Q: The target is the flagellar FliJ protein from Hydrogenimonas, with this sequence: MPKNYRALTKLRKREFERAEQALAVVNYRLEELKRKREMLREDERSTALPAAGKGADVAGVLAQKRSIQRLLKAVEDQIESLKRLKEQRQAELKAANIAYEQAKSIESKVVEEILKRERRRTQNGLDEIASQQFWRLNTPKKDYG
The binder is an 86-residue miniprotein, and its starting sequence is: PRWVALARRAREIKRAHPELFALFAEAFNERYAKFRRKMRAAKSEAGKGAVELEFATFLEDLVDVMEDAIEEDEAERTGVRPGRRR

Here is the predicted structure of the unmutated complex.
């Protein structure tokens, strides 16, 4: 039945939509981390050596800069990991789109075949009715017996 | 686990509506093989949980689509006068 092939297309469409959502989540996380990276870069640029710096003051500023640099490294590692996940999600989306398009093509072919059969059945029925009317009008009455 | 409950429901639908389920058998077999492969490869409990969630999500979609098809078929039968069909 054509409704059953529509059901398969519906499943493939849901899989495609979920792949889109999964990619969107990764993109959102990636943009969030990029903003955090920019904030940390600004924090690092704003950490200045004292103009009249002494050894203790310089050591404190350098320790602060090193702490920010370690956070930047962690964020950069997270960004790189998400870029790899993004590539995986993109491949999955492409595959899901192909599967969805294939299901739509198969469904379309099945519907076309059913419509051909329905046209033939309707024509055969109309031809049969016409033959029965002709037969009745032209057939002599039988003996009652 | 949620995927186990969903798999039981899919099996009930397969038993009750084998012709409908047959249309999804290839899709199910592909995703089940992928699920098994990913479970064997997963090294952490978080990784295994993510794989189980992925399969449960597929099964939920599968069950939903099959149940919608069953409901639509029942509505058509009760709301449509039978025609001359061979």
């Amino acid at each position: 039945m054509p409704k059953n092939y529509r059901a398969l297309t519906k499943l493939r469409k849901r899989e495609f939509e979920r792949a889109e959502q999964a990619l969107a989540v990764v993109n959102y996380r990636l943009e969030e981390l990029k903003r955090k990276r920019e904030m940390l870069r600004e924090d690092e640029r704003s950490t200045a050596l004292p103009a009249a710096g002494k050894g203790a003051d310089v050591a404190g500023v350098l320790a602060q800069k090193r702490s920010i640099q370690r956070l930047l490294k962690a964020v950069e590692d997270q960004i790189e990991s998400l870029k790899r996940l993004k590539e995986q999600r993109q491949a999955e989306l492409k595959a899901a789109n192909i599967a969805y398009e294939q299901a739509k093509s198969i469904e379309s072919k099945v519907v076309e075949e059913i419509l051909k059969r329905e046209r033939r059945r309707t024509q055969n029925g109309l031809d049969e009715i016409a033959s029965q009317q002709f037969w009745r009008l032209n057939t002599p009455k039988k003996d009652y017996g | 686990p949620r995927w186990v409950a969903l798999a039981r429901r899919a099996r009930e639908i397969k038993r009750a509506h084998p012709e409908l389920f047959a249309l999804f058998a290839e899709a199910f077999n592909e995703r089940y093989a992928k699920f098994r492969r990913k479970m064997r490869a997963a090294k952490s409990e978080a990784g295994k949980g993510a794989v189980e969630l992925e399969f449960a999500t597929f099964l939920e979609d599968l069950v939903d689509v099959m149940e919608d098809a069953i409901e639509e078929d029942e509505a058509e039968r009760t709301g449509v006068r039978p025609g001359r069909r061979r």
Every structure and every binding outcome discussed here is a computational estimate drawn from predicted interfaces; none has been measured. The first candidate carries D61E+R85Y. What does each position do beforehand, and what follows?

A: In the parent sequence, D61 sits on the binder's third helix, packing on the target's R14 and forming a salt bridge with its R18. R85 lies in the loop at the chain's end, without a steady contact. The candidate ranks far lower. The model finds no reliable placement for it, so no new contacts can be read. E61 keeps the negative charge but is longer, which may matter in a tight spot; with two substitutions made together, that stays a guess. The parent sequence stands.

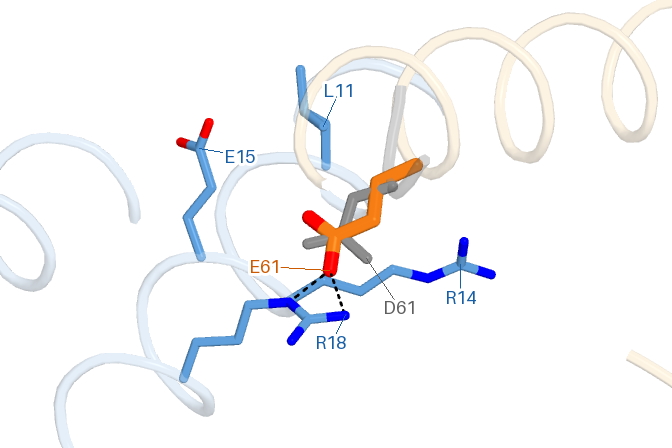
Close-up of D61E, with the old side chain in gray, the new one in orange and the target's L11, R14, E15 and R18 in blue. Dashes in these pictures mark polar contacts in a single prediction; some don't hold up in repeat predictions, and the text doesn't count them.

Q: Next, on the same parent, comes T57S+E76D. Both positions are on helix 3. What do they touch?

A: T57 packs on the target's R18, while E76 packs on K3 and pairs with its charge. This candidate ranks level with the parent sequence, which is kept. S57 only grazes R18, D76 holds both contacts with K3, and the binder's E72 loses its salt bridge with K10. Keeping the acid at 76 probably helps limit the cost, since aspartate can still pair with a lysine.

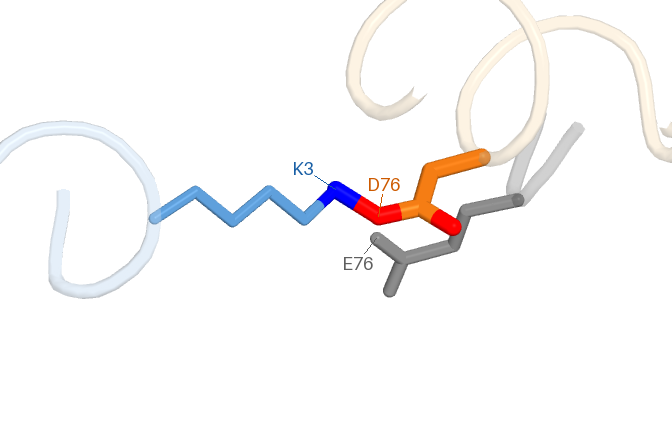
Close-up of E76D beside the target's K3.

Q: The third candidate goes to the greasier part of the interface with L23F+F58L. What is there to begin with?

A: L23, on helix 2, packs on the target's N4 and Y5. F58, on helix 3, packs on L11 and E15. With both replaced, the candidate is predicted to weaken binding severely, and the parent sequence remains. F23 keeps N4 and Y5 and adds L8, but L58 has no steady contact at all. Nearby, the binder's L20 lets go of N4, L62 lets go of L11, and R31 comes close to the target's R12, where like charges repel. A likely reason is that leucine lacks the broad aromatic ring that covers L11 and E15, though F23 may share the blame.

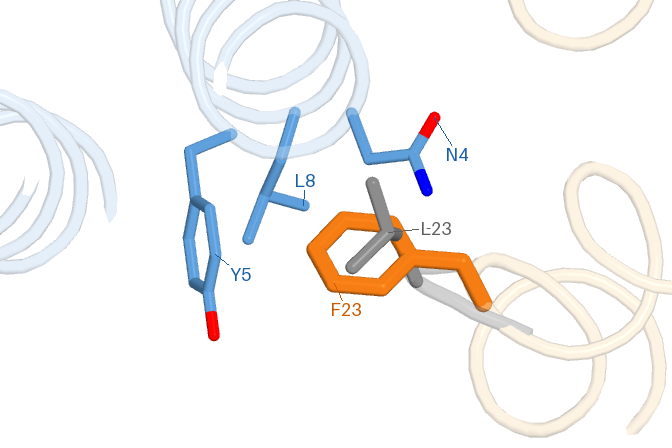
Close-up of L23F with the target's N4, Y5 and L8.

Q: E76 comes up again, this time as E76Q, joined by R85D. Does removing the charge at 76 matter?

A: E76 starts with its packing and salt bridge on the target's K3; R85 again starts with nothing steady. The candidate ranks about the same, so the parent sequence is unchanged. Q76 loses K3 altogether, D85 gains no contact, and L23 gives up Y5. Glutamine is neutral and cannot form the salt bridge, yet the prediction hardly moves, which suggests that this single charge pair carries little of the modelled affinity.

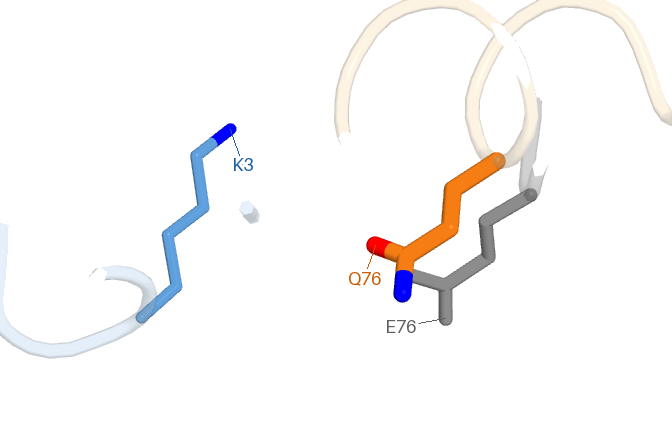
Close-up of E76Q beside the target's K3.

Q: Then R31K+R85T. R31 is on helix 2; what is its partner?

A: R31 forms a salt bridge with the target's E15, and R85 still has no steady contact. The outcome is no real change in predicted binding, and the parent sequence stays. K31 is only marginally in reach of E15, and T85 touches nothing steadily. Lysine preserves the positive charge, which may be enough here even with a looser contact.

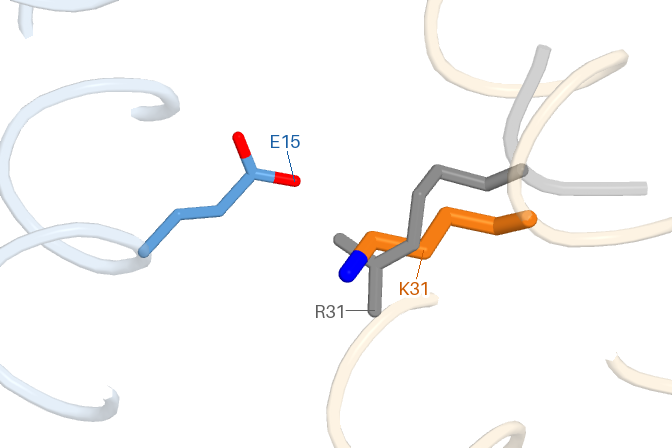
Close-up of R31K beside the target's E15.

Q: Position 23 returns with L23V, combined with D73E on helix 3. What are the contacts before the change?

A: L23 packs on the target's N4 and Y5, and D73 makes a salt bridge with K3. This candidate ranks higher, so both substitutions are carried forward and the parent sequence now has V23 and E73. V23 packs on N4, Y5 and also L8, while E73 packs on K3 rather than pairing with it. The smaller valine may settle more closely among these target residues, but the two substitutions arrive together and the gain can't be assigned to either.

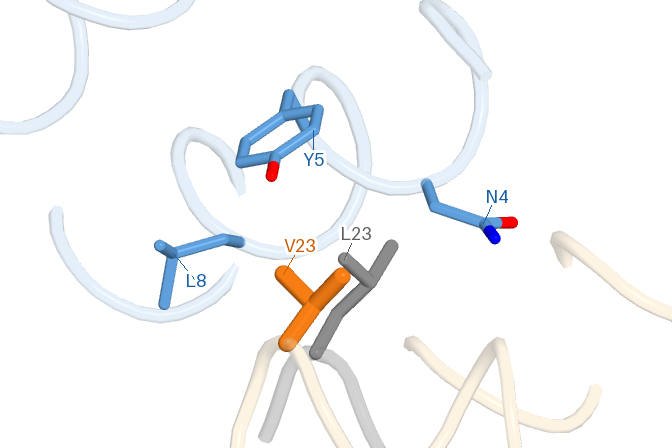
Close-up of L23V with the target's N4, Y5 and L8.

Q: On this new parent, the next candidate is F24T+K34Y, both on helix 2. What is at stake?

A: F24 packs on the target's A7, L8 and L11, a nonpolar patch. K34 lies at the edge of E92's reach. The candidate is predicted to diminish binding, and the parent sequence is retained. T24 just skims L8, Y34 is no closer to E92 than before, and the binder's V65 picks up A7. The plausible cause is that small threonine gives up most of the phenylalanine's nonpolar contact and puts nothing in its place.

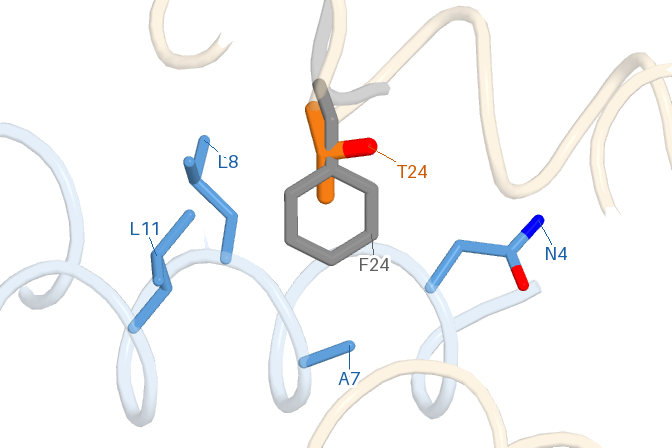
Close-up of F24T with the target's N4, A7, L8 and L11.

Q: V23F+F58L puts an earlier pair of side chains onto the improved parent. What do V23 and F58 hold now?

A: V23 packs on the target's N4, Y5 and L8; F58 packs on L11 and E15. The result is a far lower rank, and the parent sequence stays. F23 touches the same three residues as V23, but L58 again has no steady contact. L20 loses N4, L62 loses L11, and R31 again nears the like-charged R12, while V65 gains A7. Since F23 keeps its contacts, the lost aromatic contact at 58 is the more likely cause, though neither substitution is tested alone.

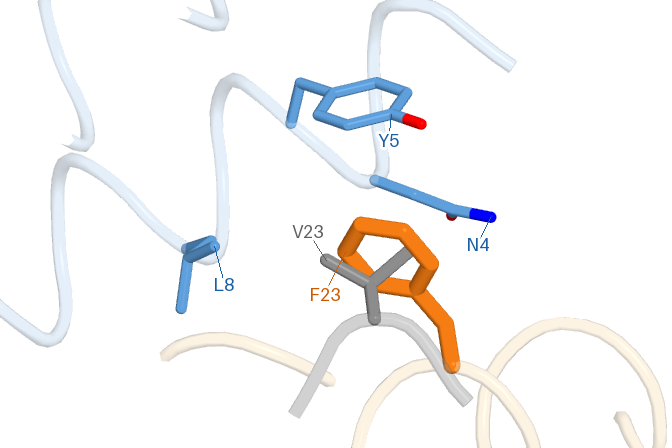
Close-up of V23F with the target's N4, Y5 and L8.

Q: Next is A27K+R31Q, two positions one turn apart on helix 2. What do they do in the parent?

A: A27 is a small residue that only brushes the target's L11 and R12, and R31 holds its salt bridge with E15. The candidate is expected to reduce affinity greatly, so the parent sequence remains. K27 takes over the salt bridge with E15 but also sits near R12, positive beside positive. Q31 touches nothing steadily. V23 loses Y5, and F58 loses both L11 and E15. Repulsion between K27 and R12 may push the helices out of place, although the loss of R31's charge could contribute.

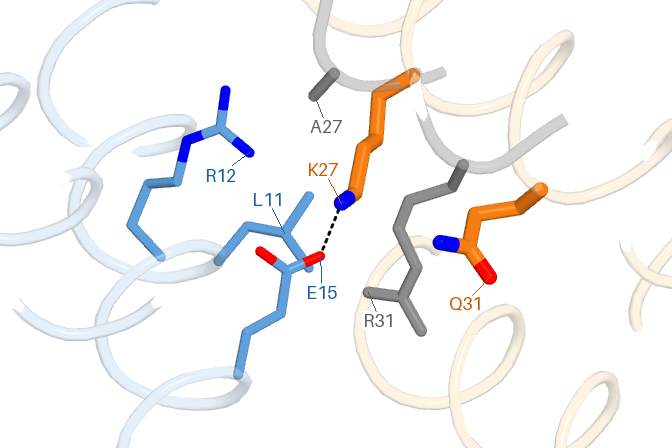
Close-up of A27K and R31Q with the target's L11, R12 and E15.

Q: What about V23L+T57I, which restores the original leucine at 23?

A: V23 packs on the target's N4, Y5 and L8, and T57 on R18. The candidate ranks lower, leaving the parent sequence in place. L23 keeps only N4. I57 still packs on R18, V65 gains A7 and E76 gains packing on K3. The shrunken contact at 23 is the plainest explanation, with bulkier leucine perhaps fitting less well than valine, but I57 may also play a part.

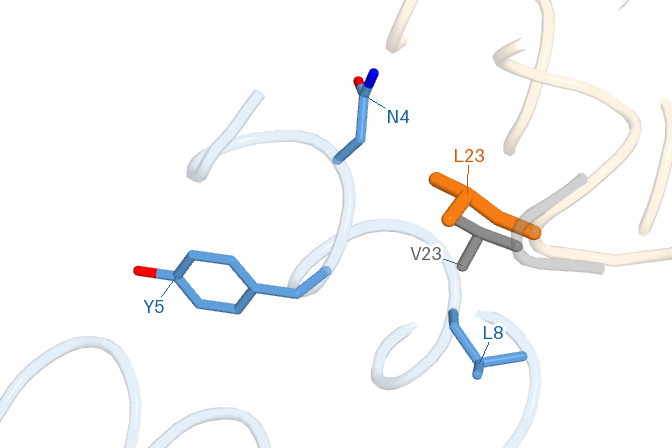
Close-up of V23L with the target's N4, Y5 and L8.

Q: F21W+F24Q follows, again on helix 2. Glutamine is polar, so what does it replace?

A: F24 covers the target's A7, L8 and L11 with nonpolar contact; F21 has no steady contact with the target. The candidate is predicted to strengthen binding, and W21 and Q24 join V23 and E73 in the parent sequence. Q24's side chain hydrogen-bonds to the target's backbone at N4 and L8 and still packs on L8. V65 now packs on A7. Those hydrogen bonds may repay the lost nonpolar contact, something threonine did not manage. W21 still touches nothing steadily, so any contribution from it is not explained by the contacts.

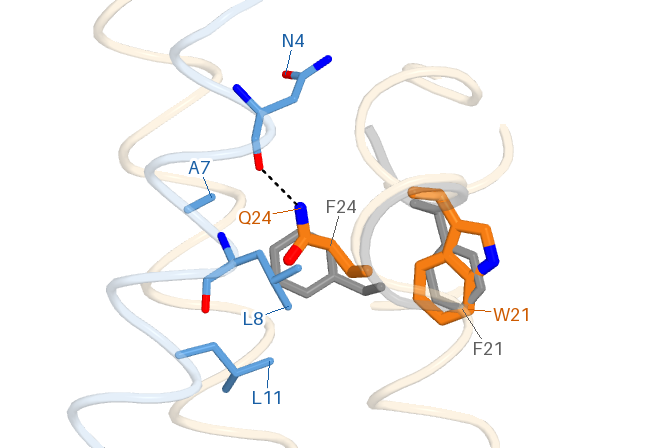
Close-up of F24Q and F21W with the target's N4, A7, L8 and L11.

Q: K48R+V51A sits at the start of helix 3. Is the target nearby?

A: No, neither K48 nor V51 has a steady target contact. The candidate ranks on a par with the parent sequence, which is kept. R48 and A51 are equally out of contact, so there is little at the interface for either to alter.

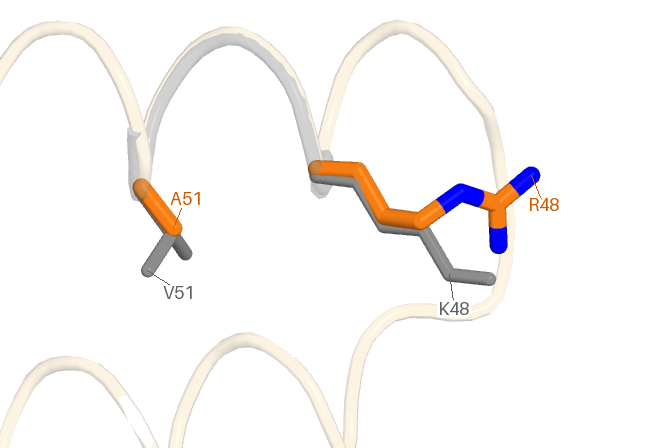
Close-up of K48R and V51A, with no target residue close enough to draw.

Q: V23M+A27F enlarges two neighbouring positions on helix 2. What surrounds them?

A: V23 packs on the target's N4, Y5 and L8, and A27 lies lightly against L8, L11 and R12. The candidate ranks far lower, and the parent sequence holds. The model gives no trustworthy placement, so the new contacts are unknown. Crowding is a reasonable suspicion, since both side chains grow and phenylalanine is much larger than alanine.

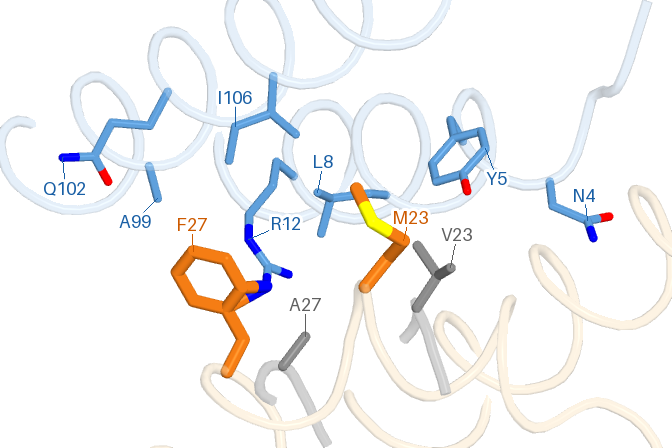
Close-up of V23M and A27F with the target's N4, Y5, L8, R12, A99, Q102 and I106.

Q: V23W+E76Y tries aromatic residues at both positions. What do they replace?

A: V23 has its three contacts, N4, Y5 and L8 on the target, and E76 has its salt bridge with K3. The candidate is expected to reduce affinity, so the parent sequence is unchanged. W23 reaches I106 but loses L8, and Y76 has no steady contact. Q24 loses its hydrogen bond to N4's backbone while gaining A7, E72 loses its salt bridge with R6, and E73 comes off K3. Tryptophan's bulk probably disturbs its neighbours, though Y76 also removes a negative charge.

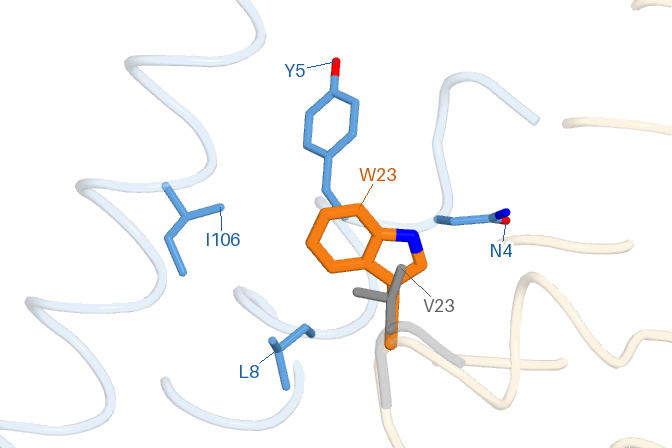
Close-up of V23W with the target's N4, Y5, L8 and I106.

Q: K34R+D68E keeps the charge at both sites. What are they paired with?

A: K34 now forms a salt bridge with the target's E92, and D68, on helix 3, lies just within range of K10 and R14. The candidate ranks about the same, and the parent sequence stays. R34 keeps the E92 salt bridge and packs there too, but nears the like-charged R89. E68 gains a salt bridge with K10. Elsewhere, K38 pairs with E92 but also nears R89, and E54 approaches E92, negative beside negative. New attractions and new repulsions may roughly cancel.

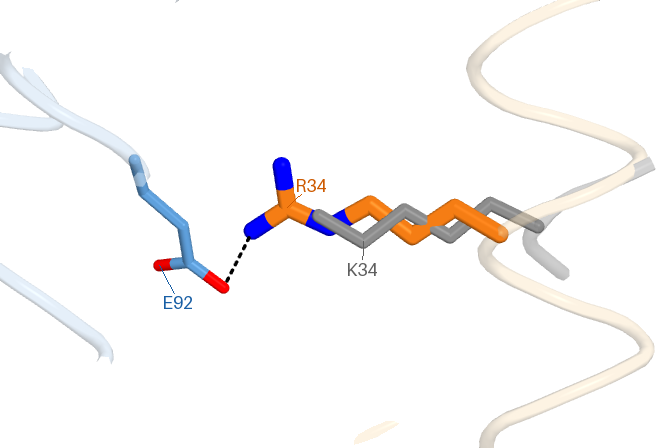
Close-up of K34R beside the target's E92.

Q: V23L+A27V makes two modest nonpolar changes. What happens to the contacts?

A: Beforehand, V23 packs on the target's N4, Y5 and L8, and A27 makes only light contact with L8, L11 and R12. The candidate ranks lower, so the parent sequence remains. L23 drops L8. V27 packs on L11 and R12, Q24 gains A7, and D61 comes near the like-charged E15. More packing at 27 therefore doesn't rescue the design; the extra bulk may shift the helix slightly.

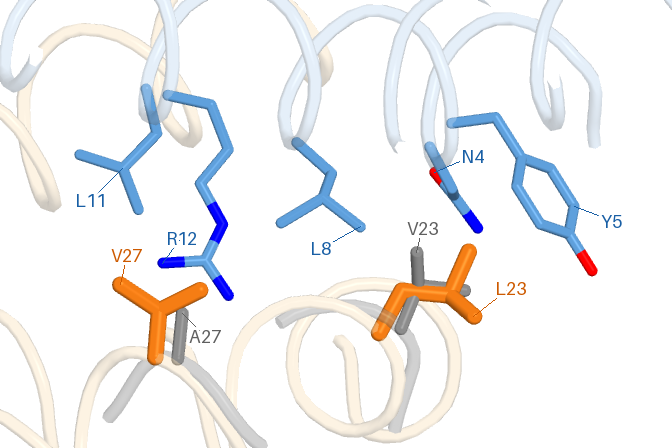
Close-up of V23L and A27V with the target's N4, Y5, L8, L11 and R12.

Q: And L62V+D68R, both on helix 3?

A: L62 packs on the target's L11, while D68 lies at the margin of K10 and R14. The candidate is predicted to weaken binding by a wide margin, and the parent sequence is kept. No dependable placement emerges, so its contacts can't be described. R68 would put a positive charge near two others, a likely source of repulsion, but L62V could matter too.

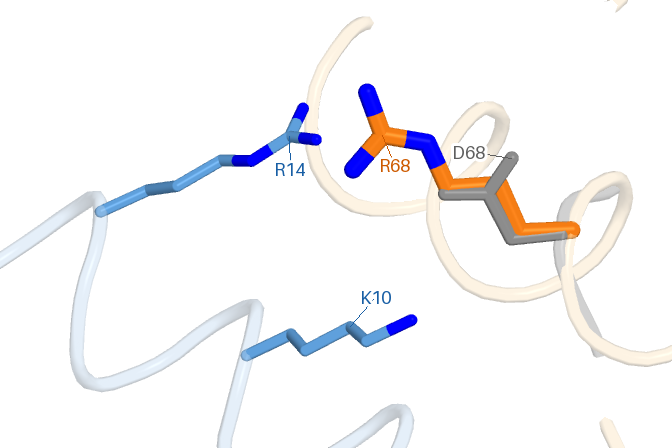
Close-up of D68R, laid onto the earlier design's pose, with the target's K10 and R14.

Q: Which design is the overall best?

A: It is the parent sequence carrying F21W, L23V, F24Q and D73E, which ranks far higher than the start: PRWVALARRAREIKRAHPELWAVQAEAFNERYAKFRRKMRAAKSEAGKGAVELEFATFLEDLVDVMEDAIEEEEAERTGVRPGRRR

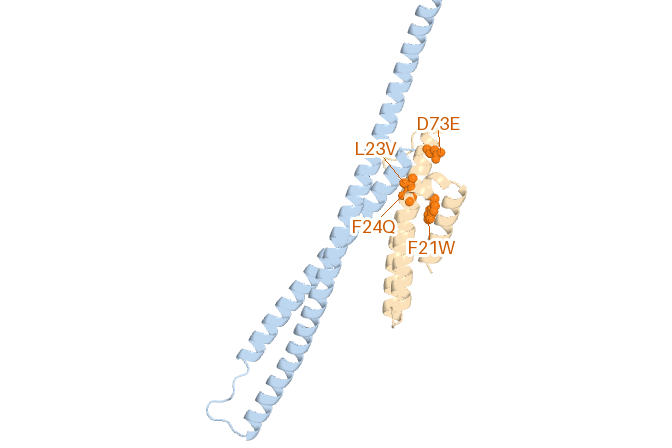
The whole final complex, with the target in pale blue, the binder in pale orange and the side chains that differ from the start as orange spheres.

Q: What, then, does this target want from a binder?

A: The predictions favor two helices laid along the target's first helix, each with its own job. On helix 2, position 23 favors valine: leucine, phenylalanine, methionine and tryptophan all rank lower there, though always alongside another substitution. Position 24 favors a side chain that can hydrogen-bond to the target's backbone while still packing on L8, as glutamine does; threonine does poorly in its pairing. Position 27 favors small alanine, since every candidate with a larger residue there ranks lower, again never in isolation. Positions 31 and 34 suit positive charges facing E15 and E92, and arginine and lysine look interchangeable at both.

On helix 3, F58 appears to need its aromatic ring over L11 and E15; both candidates with leucine there fall far, each with phenylalanine at 23. L62 adds nonpolar contact with L11. Acids at 61, 64, 72, 73 and 76 face a target surface rich in lysine and arginine. Their importance varies: losing the charge at 76 alongside a change at 85 costs little, while lengthening D61 alongside another change at 85 coincides with a collapse.

What to avoid, on these predictions, is bulk at 23 and 27, and positive charge at 27 or 68, close to the target's own positive residues. Positions without target contact, such as 48 and 51, offer little to gain.